# Design review: a minibinder for the Enterococcus PTS glucitol/sorbitol transporter subunit IIA

The target was subunit IIA of the Enterococcus PTS glucitol/sorbitol transporter.

Target sequence: MIEAKIIEIGNAAYQPEDNMLILFGPKATAGLKPYAIIQEIPDRYGISLKEGDSLVLGEQTYTIEHVGRLAAKNLQEIAHTVLLFAPVPGEVNIPNGIYLFPYALPQLKAGDQIIYPGGVNHGA

Starting binder: MSEEQRKVYEEEYEKAKKIKNKKLKRLALMLADAFYQAAEESDDEEYIDENKKALIEFIKKYEGQ

A model of the two together, with the target as the first chain:
Amino acid sequence: MIEAKIIEIGNAAYQPEDNMLILFGPKATAGLKPYAIIQEIPDRYGISLKEGDSLVLGEQTYTIEHVGRLAAKNLQEIAHTVLLFAPVPGEVNIPNGIYLFPYALPQLKAGDQIIYPGGVNHGA
Amino acid sequence: MSEEQRKVYEEEYEKAKKIKNKKLKRLALMLADAFYQAAEESDDEEYIDENKKALIEFIKKYEGQ
């Protein structure tokens, strides 16, 4: 299990029309930060993702329904992902995304934890 | 980031800003930032190129919306 800490939540990170959250590391550009949740992931290279894995957002557990082809590498290299709380395929399918069930946004705040799948013994 | 990568980033970023649909615009801007950060932080050229392609393909499909 790989732990992340939410450092900052942009004042527009929650949009009423969207079923998604955009996460980036601290190097996110100034233009994007208002729309994003900023996270730190010390052991980010240990992240691995597959369908059926659990993702914990604060106190709520989600199941991964689909993993975009760039999702794991983006988390490992730049601490970036897009969390989509919607079925696949949706109206828009992006390679950066992790598609989660249930289809409801969590209520997150700075200081909350995110737990990604991964680590030494995380297998198929 | 190379001069060619920066030019692609800047061109696609300008197109992203013109997207009218709020959700699609946010996704386009996110993809632009992902490409920018990949090009600045990684030395894996194939990974950087995949982020570039994802941005270009998304903009091509959804510009004008």

All structures and binding effects described here were predicted by computation, and none is an experimental finding.

Candidate 1. With D44N present, the binder's predicted hold on the target loosened. Asp44, in a binder loop, had formed a salt bridge with target Lys73, whereas neutral Asn only grazed Lys73 and Glu77. The bridge from binder Glu50 to target Arg69 also disappeared, so lost charge pairing was a plausible cause. The starting design remained the incumbent.

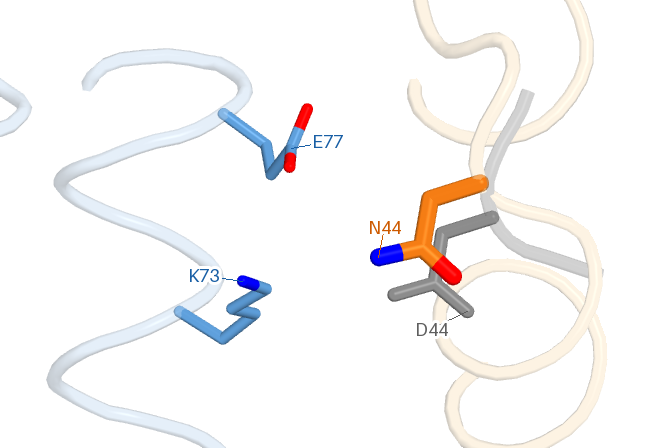
D44N near target Lys73 and Glu77, with the old side chain gray, the new one orange and target residues blue. Dashes in these pictures mark polar contacts in a single prediction; some don't hold up in repeat predictions, and the text doesn't count them.

Candidate 2. The binder was changed by Y36S, A38I and N51T, and predicted binding was impaired. In helix 2, Ile38 gained packing on target Ile78, while Ser36 lost a faint contact with target Thr29. Thr51 in helix 3 stayed marginal. Binder Met30 and Glu41 lost packing on target Phe24 and Ile78, respectively, and binder Ser42 lost its hydrogen bond to target Glu77. No single swap could be blamed, and all were dropped.

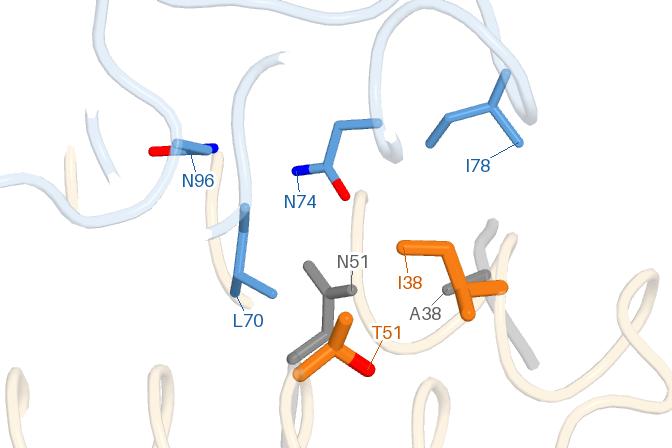
N51T and A38I with target Leu70, Asn74, Ile78 and Asn96.

Candidate 3. D33E seemed to help predicted binding, and this candidate became the incumbent. Like Asp, the helix 2 Glu packed on target Phe24, Thr29 and Leu32 and hydrogen-bonded to Thr29, including its backbone. The extra methylene may have eased the geometry, but the unchanged contacts did not explain the gain.

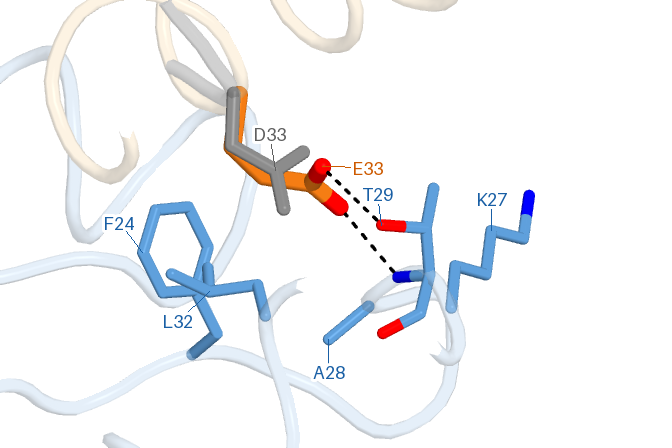
D33E with target Phe24, Thr29 and Leu32.

Candidate 4. With E41Y in place, the modelled grip held steady. Tyr kept the packing on target Lys27 but gave up Glu's salt bridge to it and the contact with target Ile78. Elsewhere, binder Tyr36 gained target Thr29 and binder Arg26 lost target Tyr35. The bridge appeared dispensable, though the incumbent kept Glu41.

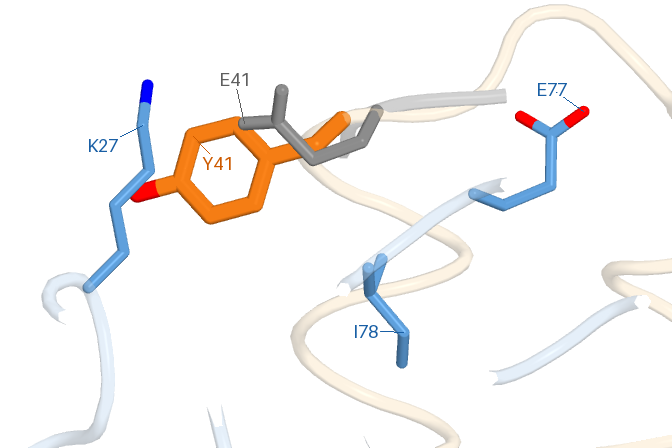
E41Y with target Lys27, Glu77 and Ile78.

Candidate 5. K22N had no net effect on computed binding and was not kept. Lys22 in helix 2 had lacked a stable partner, and Asn hydrogen-bonded to target Gln15. Binder Arg26, however, lost its bond to the backbone of target Ala13 and its packing on target Ile22, perhaps cancelling any benefit.

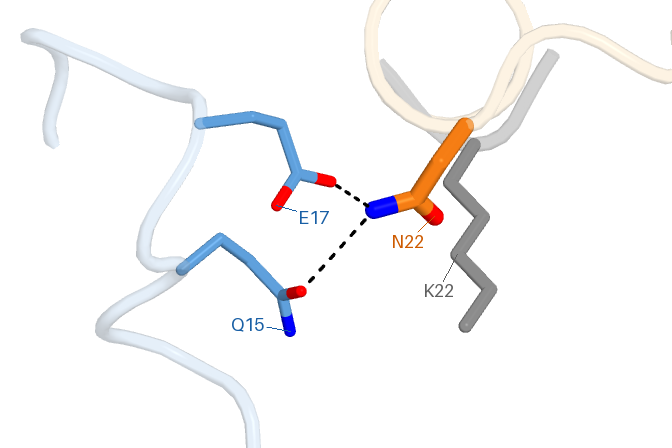
K22N with target Gln15 and Glu17.

Candidate 6. R26L seemed not to matter for predicted binding. In helix 2, Arg26 had made a salt bridge with target Asp18, bonded to the Ala13 backbone and packed on Gln15, Met20, Ile22 and Tyr35. Leu retained only Ile22 and Tyr35, suggesting that the polar contacts, which cost desolvation, had added little overall. The incumbent stood.

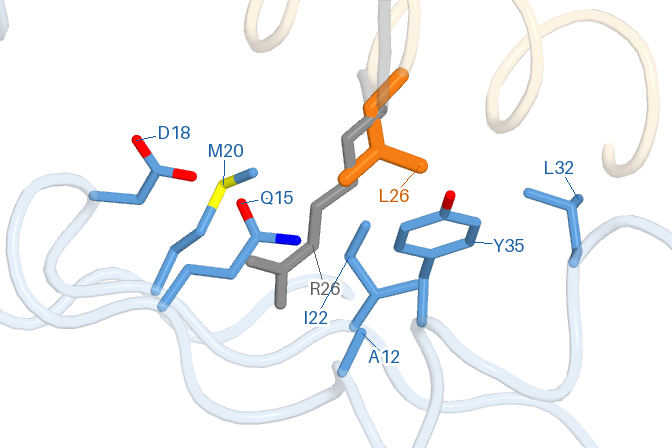
R26L with target Gln15, Asp18, Met20, Ile22 and Tyr35.

Candidate 7. Given Y62F, the expected hold stayed about the same. Tyr62 in helix 3 had rested on target Val92, while Phe, without the hydroxyl, found no lasting contact. That contact was probably peripheral, and the swap was set aside.

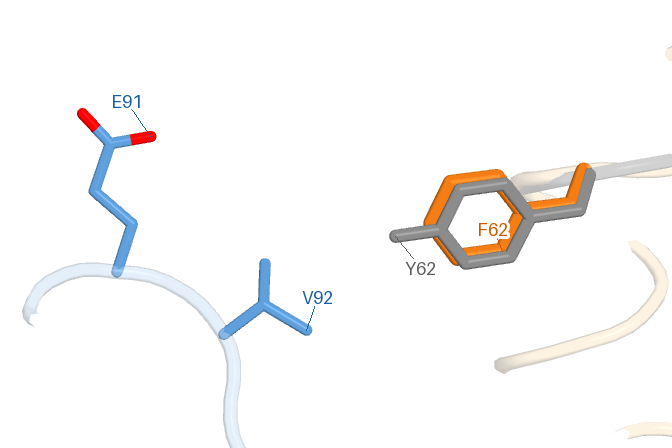
Y62F with target Glu91 and Val92.

Candidate 8. Introducing A54I left modelled binding essentially level. The larger helix 3 side chain kept Ala's contact with target Pro95 and reached Leu70, while binder Leu27 and Leu29 gained packing on target Ile94 and Tyr35, respectively. The site evidently had room, but filling it did not displace the incumbent.

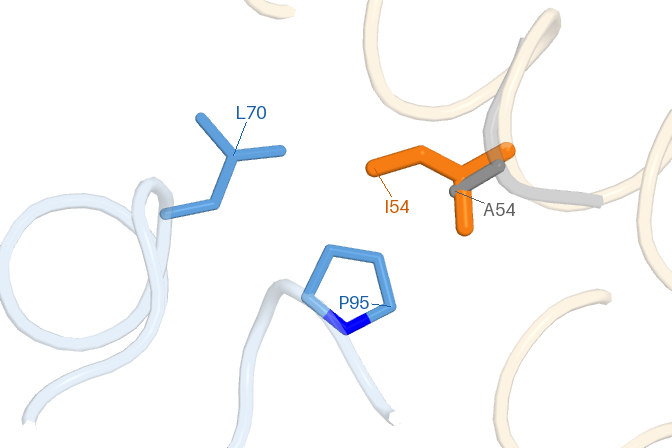
A54I with target Leu70 and Pro95.

Candidate 9. E33K appeared to hurt predicted binding and was discarded. Lys still packed on target Phe24 and Leu32 but lost all contact with Thr29. Unlike Asp or Glu, its charged tip could not accept hydrogen bonds, a likely reason for the decline. Binder Glu41 also lost its bridge to target Lys27, and binder Arg26 its packing on target Tyr35.

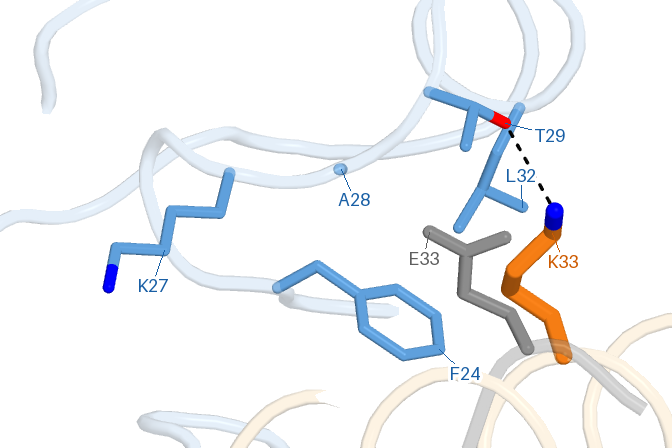
E33K with target Phe24, Thr29 and Leu32.

Candidate 10. With L24M, the computed hold was maintained. Leu24 in helix 2 had packed on target Val92, and the more flexible Met settled on nothing. As with Y62F, losing a Val92 contact cost little. The incumbent kept Leu.

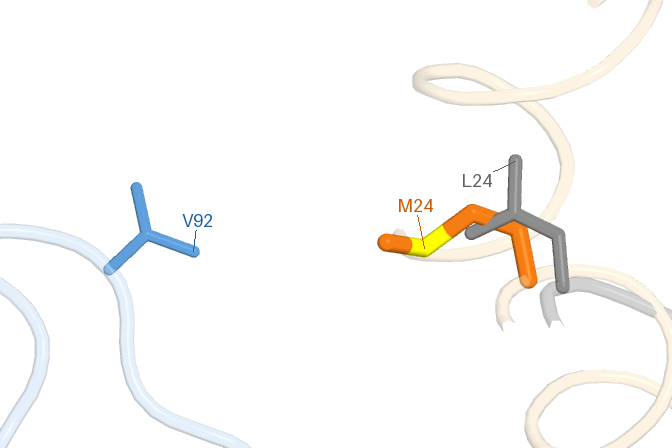
L24M with target Val92.

Candidate 11. R26I brought no net change in expected binding and was not adopted. Ile kept only target Tyr35 among Arg's partners, and binder Lys23 came away from target Asp18. This reinforced the inference that position 26 did not need a charge.

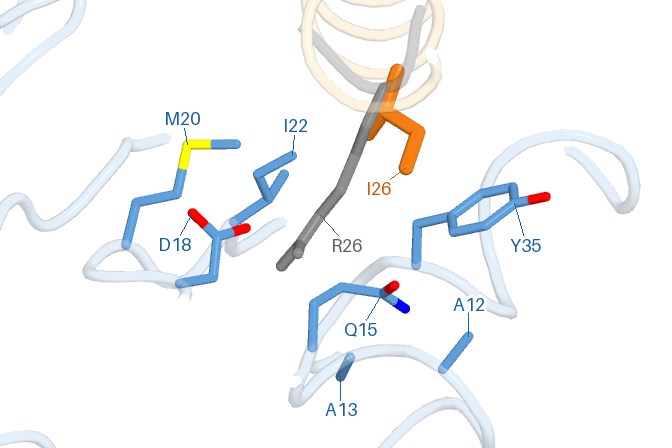
R26I with target Asp18, Met20, Ile22 and Tyr35.

Candidate 12. L29Y seemed immaterial to modelled binding, leaving the incumbent in place. Leu29 in helix 2 had brushed target Leu32 and Tyr35, and the bulkier Tyr brushed only Leu32. Binder Arg26 lost its contacts with target Ala13 and Met20, again without an evident penalty.

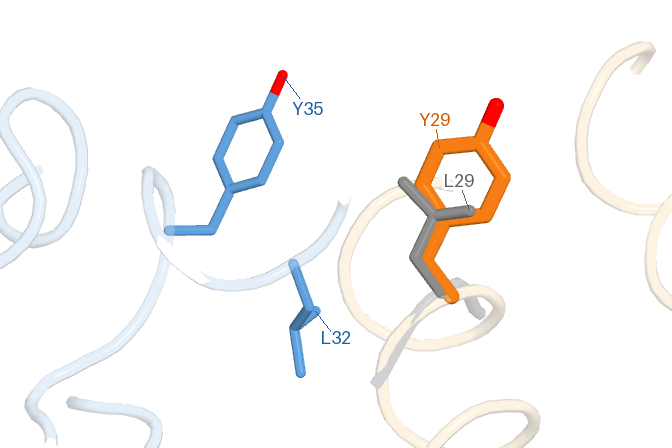
L29Y with target Leu32 and Tyr35.

Candidate 13. With Y13W, R26L and A54V together, the predicted hold tightened, making this the new incumbent. Trp13 reached from helix 1 to target Gly31, where Tyr had made no stable contact. Leu26 traded Arg's polar bonds for nonpolar packing on target Met20, Ile22 and Tyr35, and Val54 stayed on target Pro95. Binder Lys23 gained a hydrogen bond to target Asn19, and binder Tyr36 packed on target Thr29. R26L alone had been neutral, so the gain presumably needed one or both other swaps, neither of which was tested alone.

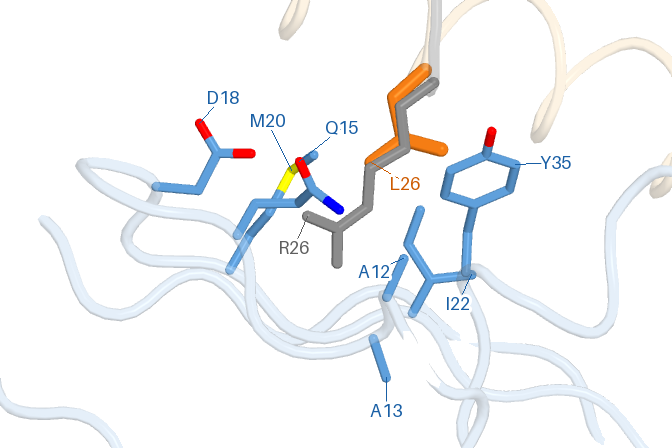
R26L with target Asp18, Met20, Ile22 and Tyr35.

Candidate 14. The binder received K23N, E50W and F58V, and computed binding was severely impaired. Asn23 lost Lys's hydrogen bond to target Asn19 and its packing on Met20, a residue that binder Leu27 also left. In helix 3, Trp50 packed on target Arg69 and Leu70 but could not preserve the salt bridge, and Val58 lost Phe's light touch on target Val92 and Ile94. The damage could not be apportioned, and all three swaps were dropped.

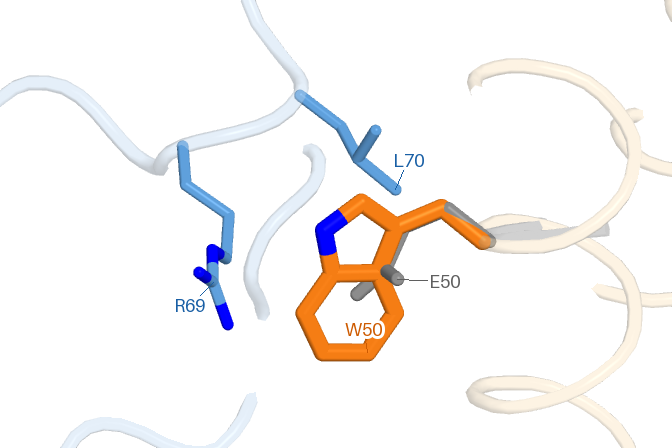
E50W with target Arg69 and Leu70.

Candidate 15. M30A, Q37L and V54I together seemed to make no difference to predicted binding. Ala30 kept target Ile22 and Phe24 but fell short of His80 and Val82, which Met had reached. Leu37 added target Lys27 to its packing on Phe24 and Ile78, and Ile54 added target Leu70. These gains may have offset the smaller side chain at 30. The incumbent was retained.

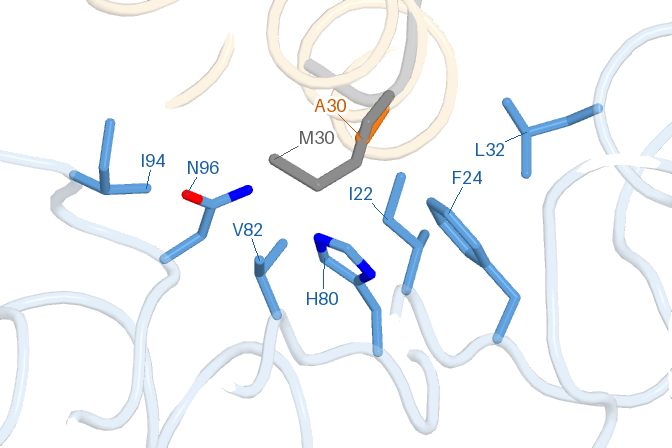
M30A with target Ile22, Phe24, His80 and Val82.

Candidate 16. With K23F, Y36Q and E41H, the expected grip was about unchanged, and none was kept. Phe23 lost the bond to target Asn19 but packed on Asp18 and Met20. Gln36 only skimmed target Thr29, and His41 touched target Lys27 without the salt bridge or the Ile78 contact. Binder Asp44 also came near the like-charged target Glu77. The contacts did not explain why these changes were tolerated.

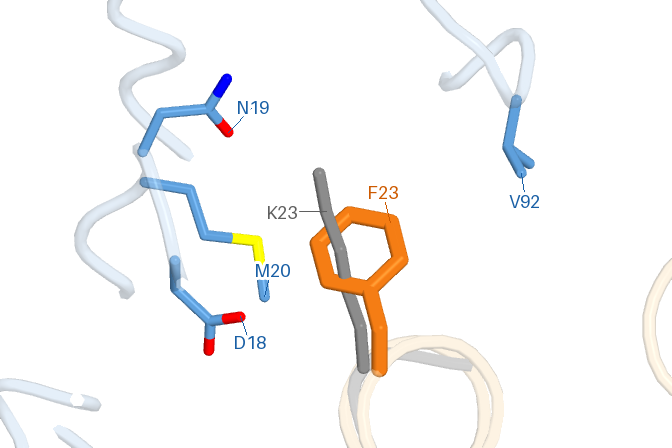
K23F with target Asp18, Asn19 and Met20.

Candidate 13 was the best overall, carrying Y13W, R26L, D33E and A54V. It was predicted to bind far better than the start, with a confidently modelled interface.

Final binder: MSEEQRKVYEEEWEKAKKIKNKKLKLLALMLAEAFYQAAEESDDEEYIDENKKVLIEFIKKYEGQ

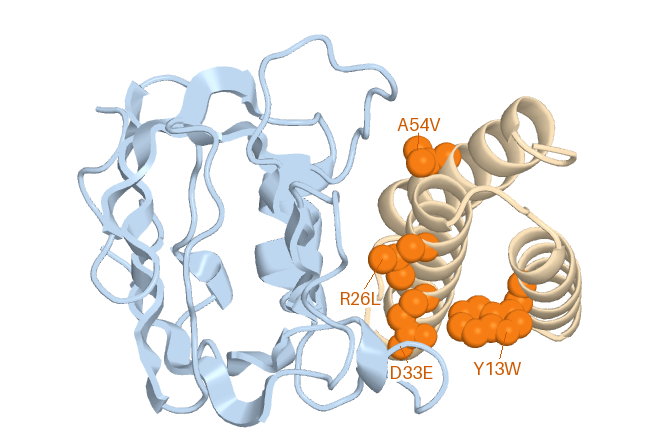
The final complex, with the target pale blue, the binder pale orange and side chains that differ from the start as orange spheres.

For this target, the predictions favored a largely nonpolar face on helix 2, with binder Leu26, Leu27 and Met30 covering target Met20, Ile22, Tyr35, Val82 and Ile94, and binder Gln37 lying on target Phe24 and Ile78. The clearest preference was for a hydrogen-bond acceptor at binder position 33 facing target Thr29, with Glu ahead of Asp and Lys disfavored. Trp13 against target Gly31 and Val54 against target Pro95 were favored only as part of a set with Leu26.

The models also favored keeping binder Asp44 and Glu50 acidic, opposite target Lys73 and Arg69, although the evidence for Glu50 was indirect. Nearby, binder Ser42 and Tyr47 hydrogen-bonded to target Glu77 and Asn74, but neither was varied. Binder positions 22, 24, 29, 41 and 62 tolerated the swaps tried without predicted benefit. The changes to avoid were a positive charge at 33, neutralizing 44, and the combinations Y36S/A38I/N51T and, above all, K23N/E50W/F58V.